# Designing a minibinder against RlpA

The target was the probable endolytic peptidoglycan transglycosylase RlpA from Bacteroidota.

Target sequence: MKNIFLMLFIAMLFACSPKVSQTGKASFYGDKFNGRKTASGVTFRNSKKIAAHKTLPFGTKVKVTNLANGKSTKVVIQDRGPHVAGRIIDLSKKSARKIGMIDQGIGNVKIEYKKQK

Starting binder: MKLKELVEKLNKKADEKGYPVEVELYKDPEEGNFEVYIKGLKGGVQFNVKKVKEASPEELKKILEESIKDKDEEMKEIAKELFEELVKILKEQ

Predicted complex (target, then binder):
Amino acid sequence: MKNIFLMLFIAMLFACSPKVSQTGKASFYGDKFNGRKTASGVTFRNSKKIAAHKTLPFGTKVKVTNLANGKSTKVVIQDRGPHVAGRIIDLSKKSARKIGMIDQGIGNVKIEYKKQK
Amino acid sequence: MKLKELVEKLNKKADEKGYPVEVELYKDPEEGNFEVYIKGLKGGVQFNVKKVKEASPEELKKILEESIKDKDEEMKEIAKELFEELVKILKEQ
């Protein structure tokens, strides 16, 4: 009886989709990038919730939390970069505004996403 | 020279050329060294300020080549021109 409950509990943990968390710095794109193609081939607009990440597959949904104020938003990875140590994501202005990051310029963030294969 | 003025000059150069990039100054969290980052869509190119300032002509060529080897031709052209300006500014002192 006890071993069966433990095995069911462990199996439940393995059946959950694991979430990955990463912390680091974020920046956002200026308006000169509007109308230009991202690495995924979509047209970049600062009015959309688009972001860049070094390695996540295009289309990955990511929750970004500004650690200074606890505000978060969901973005979609459509571009590559930033290629800077310690910088983990670049955001559209819409995304940066939603988490109160515009006046900061470069902010400390946490990103969360489902583990990818 | 003040590093903020360096970044301002590089951004002015990029704007004059109509290059679709933004130049940022960044402190490396691991080493504490300053980095110049040329941000573009599809990624960017980074240069260590001290390494560039102290580099010989042969080392400068290697630094540039390594930084751009995986970039598209547009970013290679942009990075090459902005790198030349970076070297000019850093070597003036």
């Amino acid at each position: 009886m006890k071993n069966i409950f433990l095995m069911l509990f462990i199996a439940m943990l393995f059946a959950c989709s694991p979430k990955v968390s990463q912390t680091g710095k974020a920046s956002f794109y200026g308006d000169k990038f509007n109308g230009r193609k991202t690495a995924s081939g979509v047209t970049f607009r600062n009015s959309k919730k688009i972001a860049a990440h070094k390695t996540l597959p295009f289309g990955t949904k990511v929750k970004v939390t500004n650690l200074a104020n606890g505000k978060s938003t969901k973005v979609v990875i459509q571009d590559r970069g930033p290629h800077v140590a310690g910088r983990i994501i670049d955001l559209s202005k819409k995304s940066a505004r939603k988490i109160g990051m515009i006046d900061q310029g470069i902010g400390n963030v946490k990103i969360e996403y489902k583990k990818q294969k | 020279m003040k590093l903020k003025e360096l970044v301002e000059k590089l951004n002015k150069k990029a704007d004059e050329k109509g290059y679709p990039v933004e130049v940022e100054l960044y402190k490396d969290p691991e080493e504490g060294n300053f980095e110049v980052y040329i941000k573009g869509l599809k990624g960017g190119v980074q240069f260590n300020v001290k390494k560039v300032k102290e580099a010989s002509p042969e080392e400068l060529k290697k630094i540039l080549e390594e930084s751009i080897k995986d970039k598209d031709e547009e970013m290679k052209e942009i990075a090459k021109e902005l790198f030349e300006e970076l070297v000019k500014i850093l070597k003036e002192q």

Every structure and outcome here was predicted computationally, and no binding was measured.

## Binder loops and the third strand

The mutant P20A/E31T was expected to be a stronger binder than the starting design and became the running best. Both mutations lay in loops. Alanine rested against target Arg36 as proline had, and position 31 had no lasting target contact either way, so the contacts left the gain unexplained.

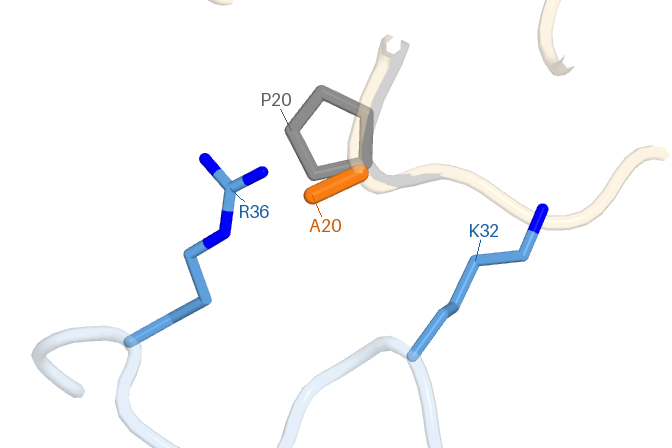
P20A near target Lys32 and Arg36, with the old side chain gray, the new one orange and target residues blue. Only one of the repeated predictions is pictured each time, with dashes for its possible hydrogen bonds; the text counts only contacts that most of the models share.

N33E/G40A/Q46A was also expected to bind more strongly and was carried forward. Position 33 made no steady contact, while loop position 40 and third-strand position 46 only grazed the target. Binder Tyr26 and Tyr37 gained contacts with target Arg87, as binder Gly44 and Lys71 lost hydrogen bonds to target His83. No single mutation could be credited.

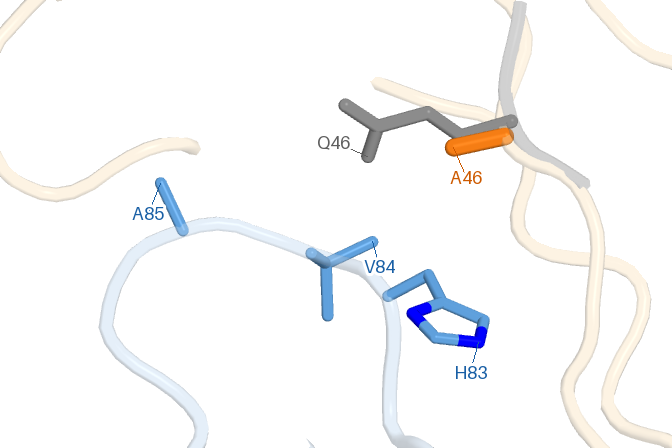
Q46A beside target His83, Val84 and Ala85.

## The first and second strands

E24S/P57E was expected to be a weaker binder than the running best and was dropped. On the binder's first strand, Glu24 had hydrogen-bonded to target Ser27 and formed a salt bridge with target Arg87. Short, uncharged serine kept neither interaction. Helix position 57 had no steady contact.

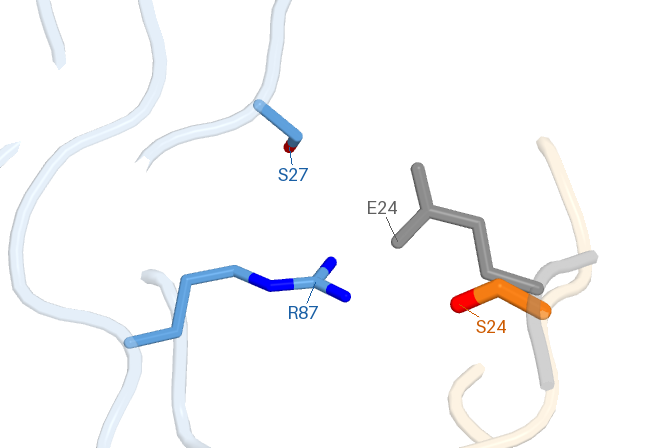
E24S with target Ser27 and Arg87.

For E22K/Y37F/K39A, the prediction was a far weaker binder, and it was discarded. Binder Glu22, Tyr37 and Lys39 had hydrogen-bonded to the target backbone at Gly30, His83 and Phe28, respectively. The mutations reversed a charge and removed a hydroxyl and an amine. With no reliable pose for the complex, their effects could not be separated.

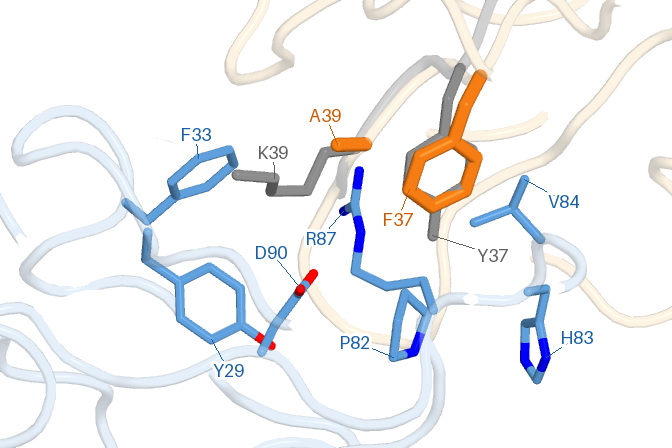
Y37F/K39A with target Tyr29, Phe33, Pro82, His83, Val84, Arg87 and Asp90.

E24S/K61E gave an expected weaker binder, leaving the running best in place. Serine again lost the bonds to target Ser27 and Arg87, and helix position 61 had no steady contact. Two setbacks sharing E24S suggested that glutamate's reach and charge mattered.

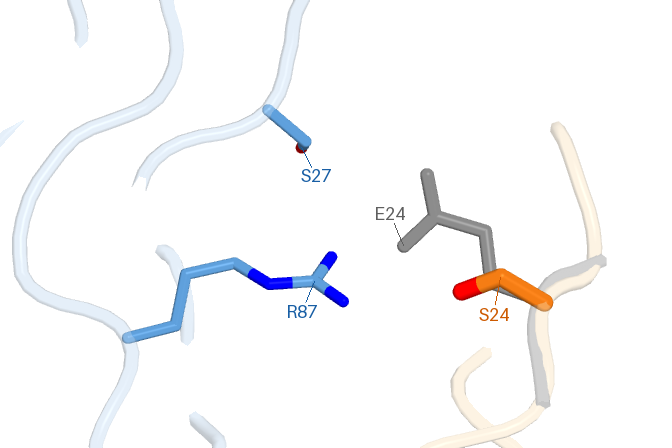
E24S facing target Ser27 and Arg87.

Y37M/K39E was expected to bind far more weakly and was rejected. On the second strand, binder Tyr37 had lain against target Pro82, His83, Val84 and Arg87, while binder Lys39 had bonded to target Ser27 and Phe28. Methionine lacks the ring and hydroxyl, and glutamate cannot donate hydrogen bonds as lysine does. These explanations remained tentative, since no dependable pose emerged.

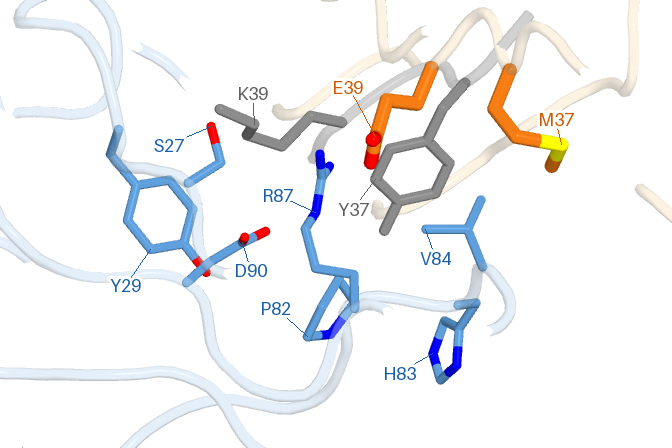
Y37M/K39E laid onto the earlier design's pose, with target Ser27, Tyr29, Pro82, His83, Val84, Arg87 and Asp90.

A far weaker binder was expected from P29A/E35D/K39A, which was set aside. Binder Ala39 lost lysine's hydrogen bonds to target Ser27 and Phe28 and its packing against target Tyr29. Binder Ala29 lost proline's contact with target Gly86, while position 35 still brushed target Val84. Losing the lysine was a plausible cause, though not an isolated one.

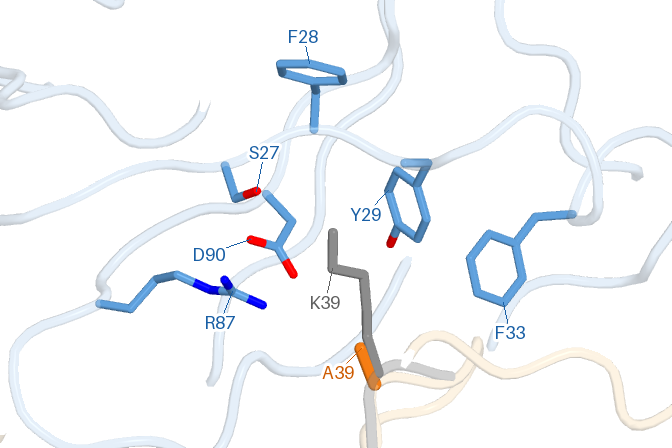
K39A among target Ser27, Phe28, Tyr29, Phe33, Arg87 and Asp90.

E35G/E84K was expected to be a stronger binder and became the running best. Glycine removed a faint second-strand contact with target Val84, and helix position 84 had no steady contact. Elsewhere, binder Asp28 and Ala46 settled against target Ala85 and Val84, respectively, and binder Lys71 regained target His83, while binder Tyr26 lost its backbone-directed hydrogen bonds. Any benefit was probably indirect.

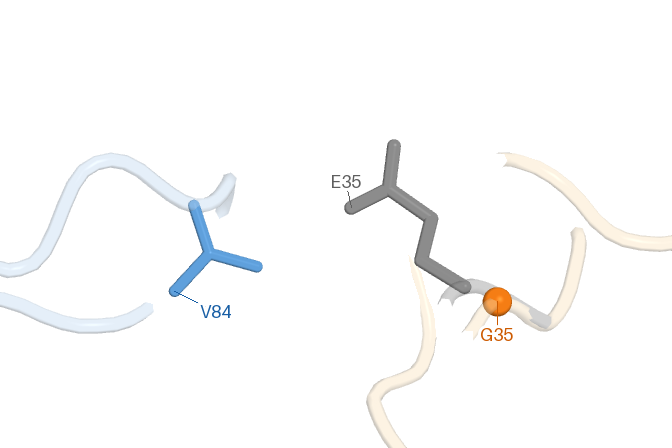
E35G next to target Val84.

With Y19F/Y37H, a far weaker binder was predicted, so the running best stood. Loop position 19 skimmed target Lys32 before and after. Binder His37 still met target Val84 but lost tyrosine's packing on target Pro82 and His83 and its bond to the His83 backbone. The smaller ring probably could not reach as far.

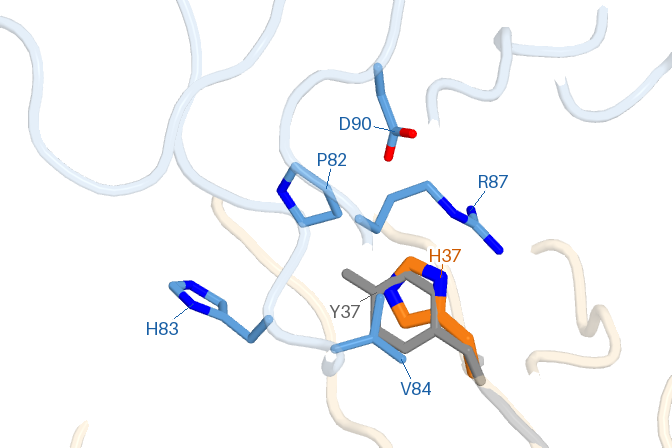
Y37H with target Pro82, His83, Val84, Arg87 and Asp90.

## The loop after the second strand and its neighbours

Y37R/L41M was expected to be a much weaker binder and was not kept. In the loop, methionine preserved leucine's packing against target Tyr29, Phe33, Arg36 and Phe44. Binder Arg37, however, lost the tyrosine's contacts and placed a positive charge near target Arg87, making it the likelier cause.

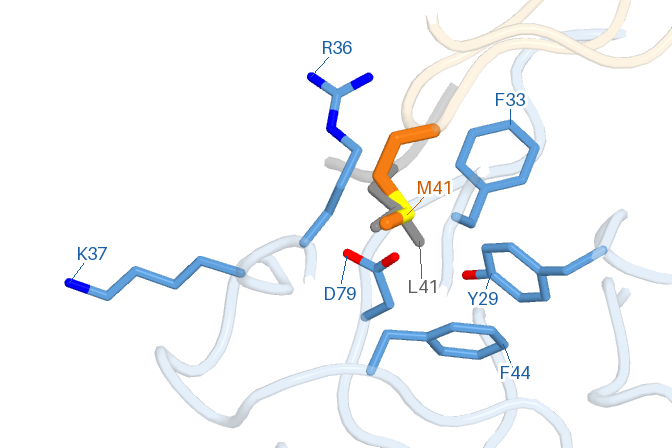
L41M among target Tyr29, Phe33, Arg36, Lys37, Phe44 and Asp79.

A20P/A40G was expected to bind about as well as the running best, which was retained. Both loop positions returned to their starting residues, with position 20 still against target Arg36 and position 40 still grazing target Tyr29 and Phe33. Neither alanine appeared essential in this background.

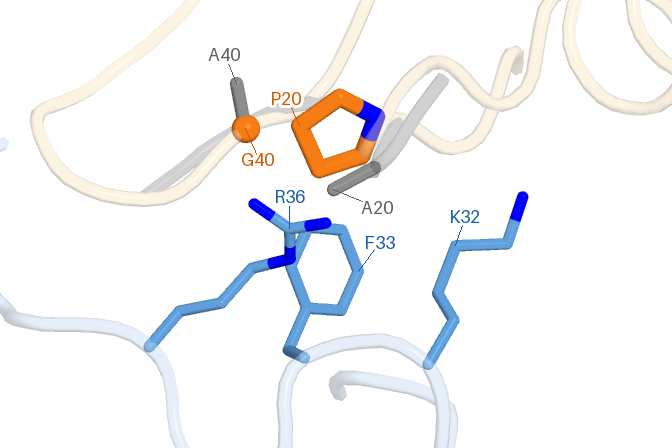
A20P/A40G with target Lys32, Phe33 and Arg36.

The expectation for E22Q/L25Q/D28Q was a weaker binder, and it was dropped. All three mutations lay on the first strand. Binder Gln22 kept the bond to target Gly30 and added one to target Phe28, but no longer packed against target Lys32. Binder Gln25 bonded through its backbone to target Arg87, and binder Gln28 stayed against target Ala85. Removing negative charge from a strand facing basic residues may have outweighed the new bonds.

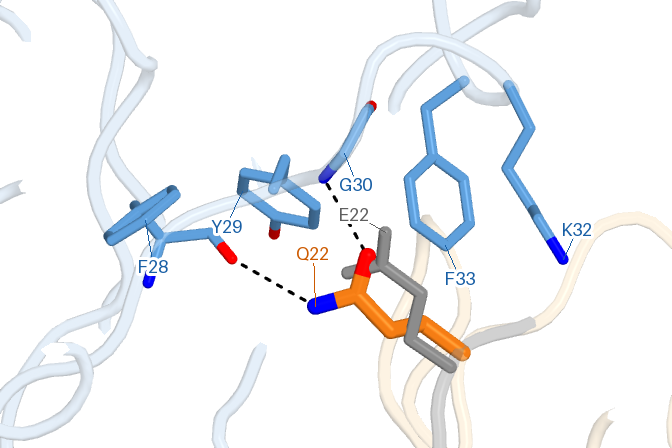
E22Q with target Phe28, Tyr29, Gly30, Lys32 and Phe33.

K42S/G44Y/K71I yielded an expected far weaker binder and was discarded. Binder Lys42 had packed against target Thr38 and Ala39, with a backbone bond to target Asp79. Binder Gly44 had grazed target His83, to which binder Lys71 had hydrogen-bonded. Tyrosine may have crowded the loop, and isoleucine's side chain cannot hydrogen-bond, but no trustworthy pose was available to check either explanation.

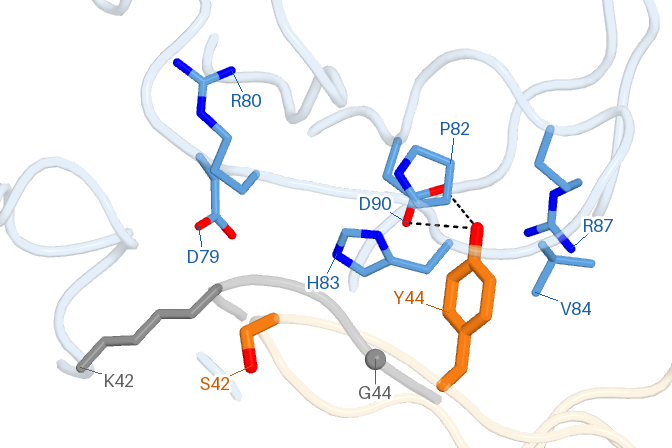
K42S/G44Y with target Asp79, Arg80, Pro82, His83, Val84, Arg87 and Asp90.

L41F/G43A, too, was expected to bind far more weakly and was rejected. Binder Phe41 extended leucine's packing to target Lys37, Thr38 and Asp79, but binder Ala43 lost glycine's backbone-to-backbone hydrogen bond with target Arg80. The larger ring or the added methyl may have displaced the loop.

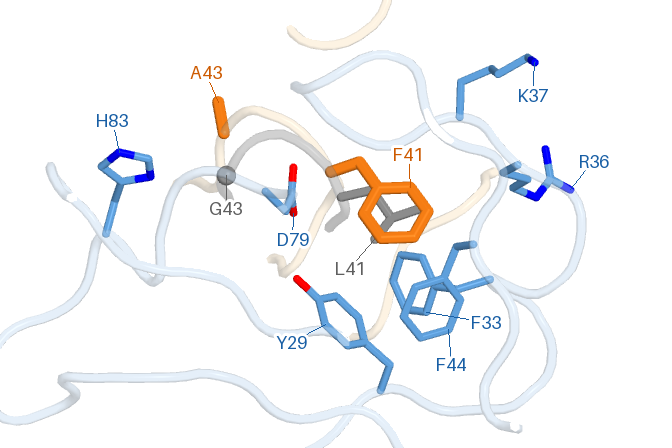
L41F/G43A with target Tyr29, Phe33, Arg36, Lys37, Phe44, Asp79 and His83.

## Charged positions at the interface

E24K/K39D was expected to be a weaker binder and did not replace the running best. The charge swap put binder Lys24 near target Arg87 and binder Asp39 near target Asp90, both like-charge pairings. The new lysine did bond to target Ser27 and the Phe28 backbone, as binder Lys39 had, perhaps explaining why the loss was milder than with other mutants at position 39.

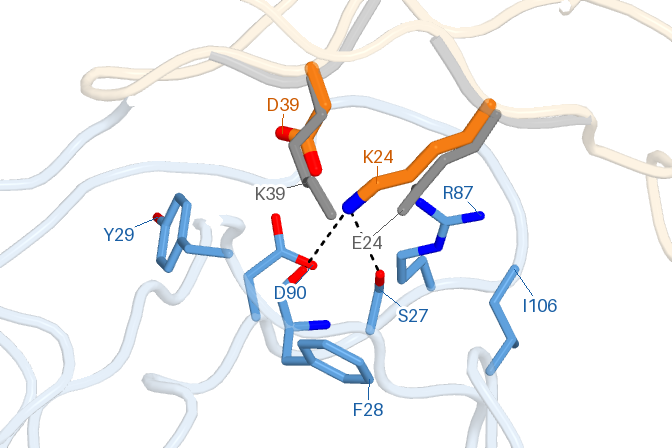
E24K/K39D with target Ser27, Phe28, Tyr29, Arg87, Asp90 and Ile106.

A far weaker binder was expected for E22L/E74F, and it was not adopted. Binder Leu22 still touched target Phe33 but lost the bond to target Gly30 and the packing against target Lys32. On the fourth helix, binder Phe74 replaced a salt bridge to target Arg36 with packing alone. Hydrophobic contact apparently substituted poorly for these polar interactions.

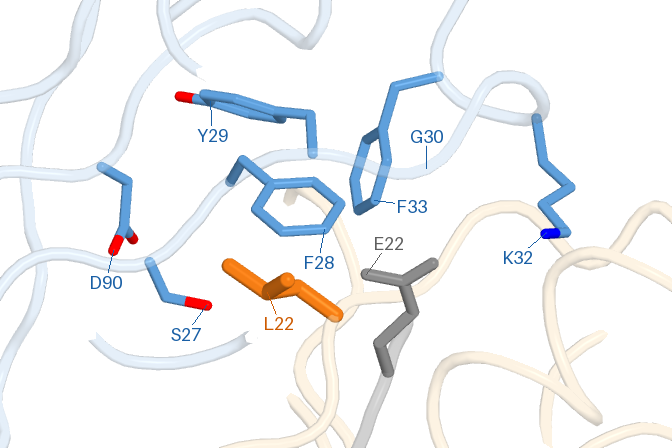
E22L with target Ser27, Phe28, Tyr29, Gly30, Lys32, Phe33 and Asp90.

## What the predictions favored

The best design carried P20A/E31T/N33E/E35G/G40A/Q46A/E84K and was expected to be a far stronger binder than the start, with a confidently modelled interface.

Final binder: MKLKELVEKLNKKADEKGYAVEVELYKDPETGEFGVYIKALKGGVAFNVKKVKEASPEELKKILEESIKDKDEEMKEIAKELFKELVKILKEQ

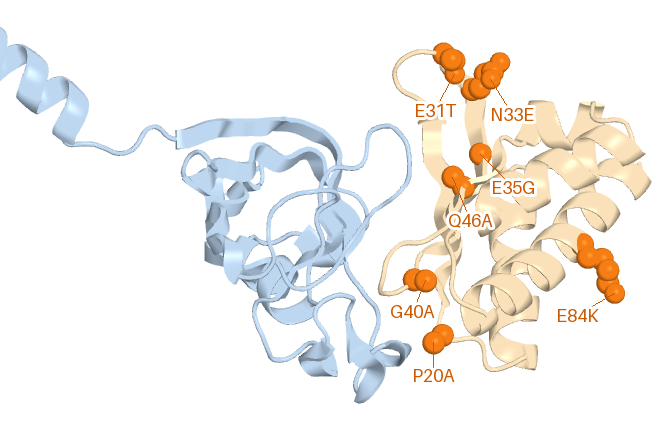
The final complex, with the target pale blue, the binder pale orange and side chains differing from the start as orange spheres.

The predictions favored keeping the central contacts and changing peripheral positions, although grouped mutations left individual contributions uncertain. On the binder's strands, they favored tyrosine at 37 against target Pro82, His83 and Val84, and lysine at 39 donating hydrogen bonds to target Ser27 and Phe28. Acidic binder residues suited the target's basic ones: Glu22 beside Lys32, Glu24 with Arg87, and Glu74 with Arg36.

In the binder's loop, the favored arrangement was leucine at 41 against the target's aromatic patch, lysine at 42 along target Thr38 and Ala39, and glycines at 43 and 44, with the backbone at 43 bonded to target Arg80. The predictions argued against enlarging this loop's side chains, replacing binder Tyr37 or Lys39, removing the interface glutamates, or adding positive charge beside target Arg87.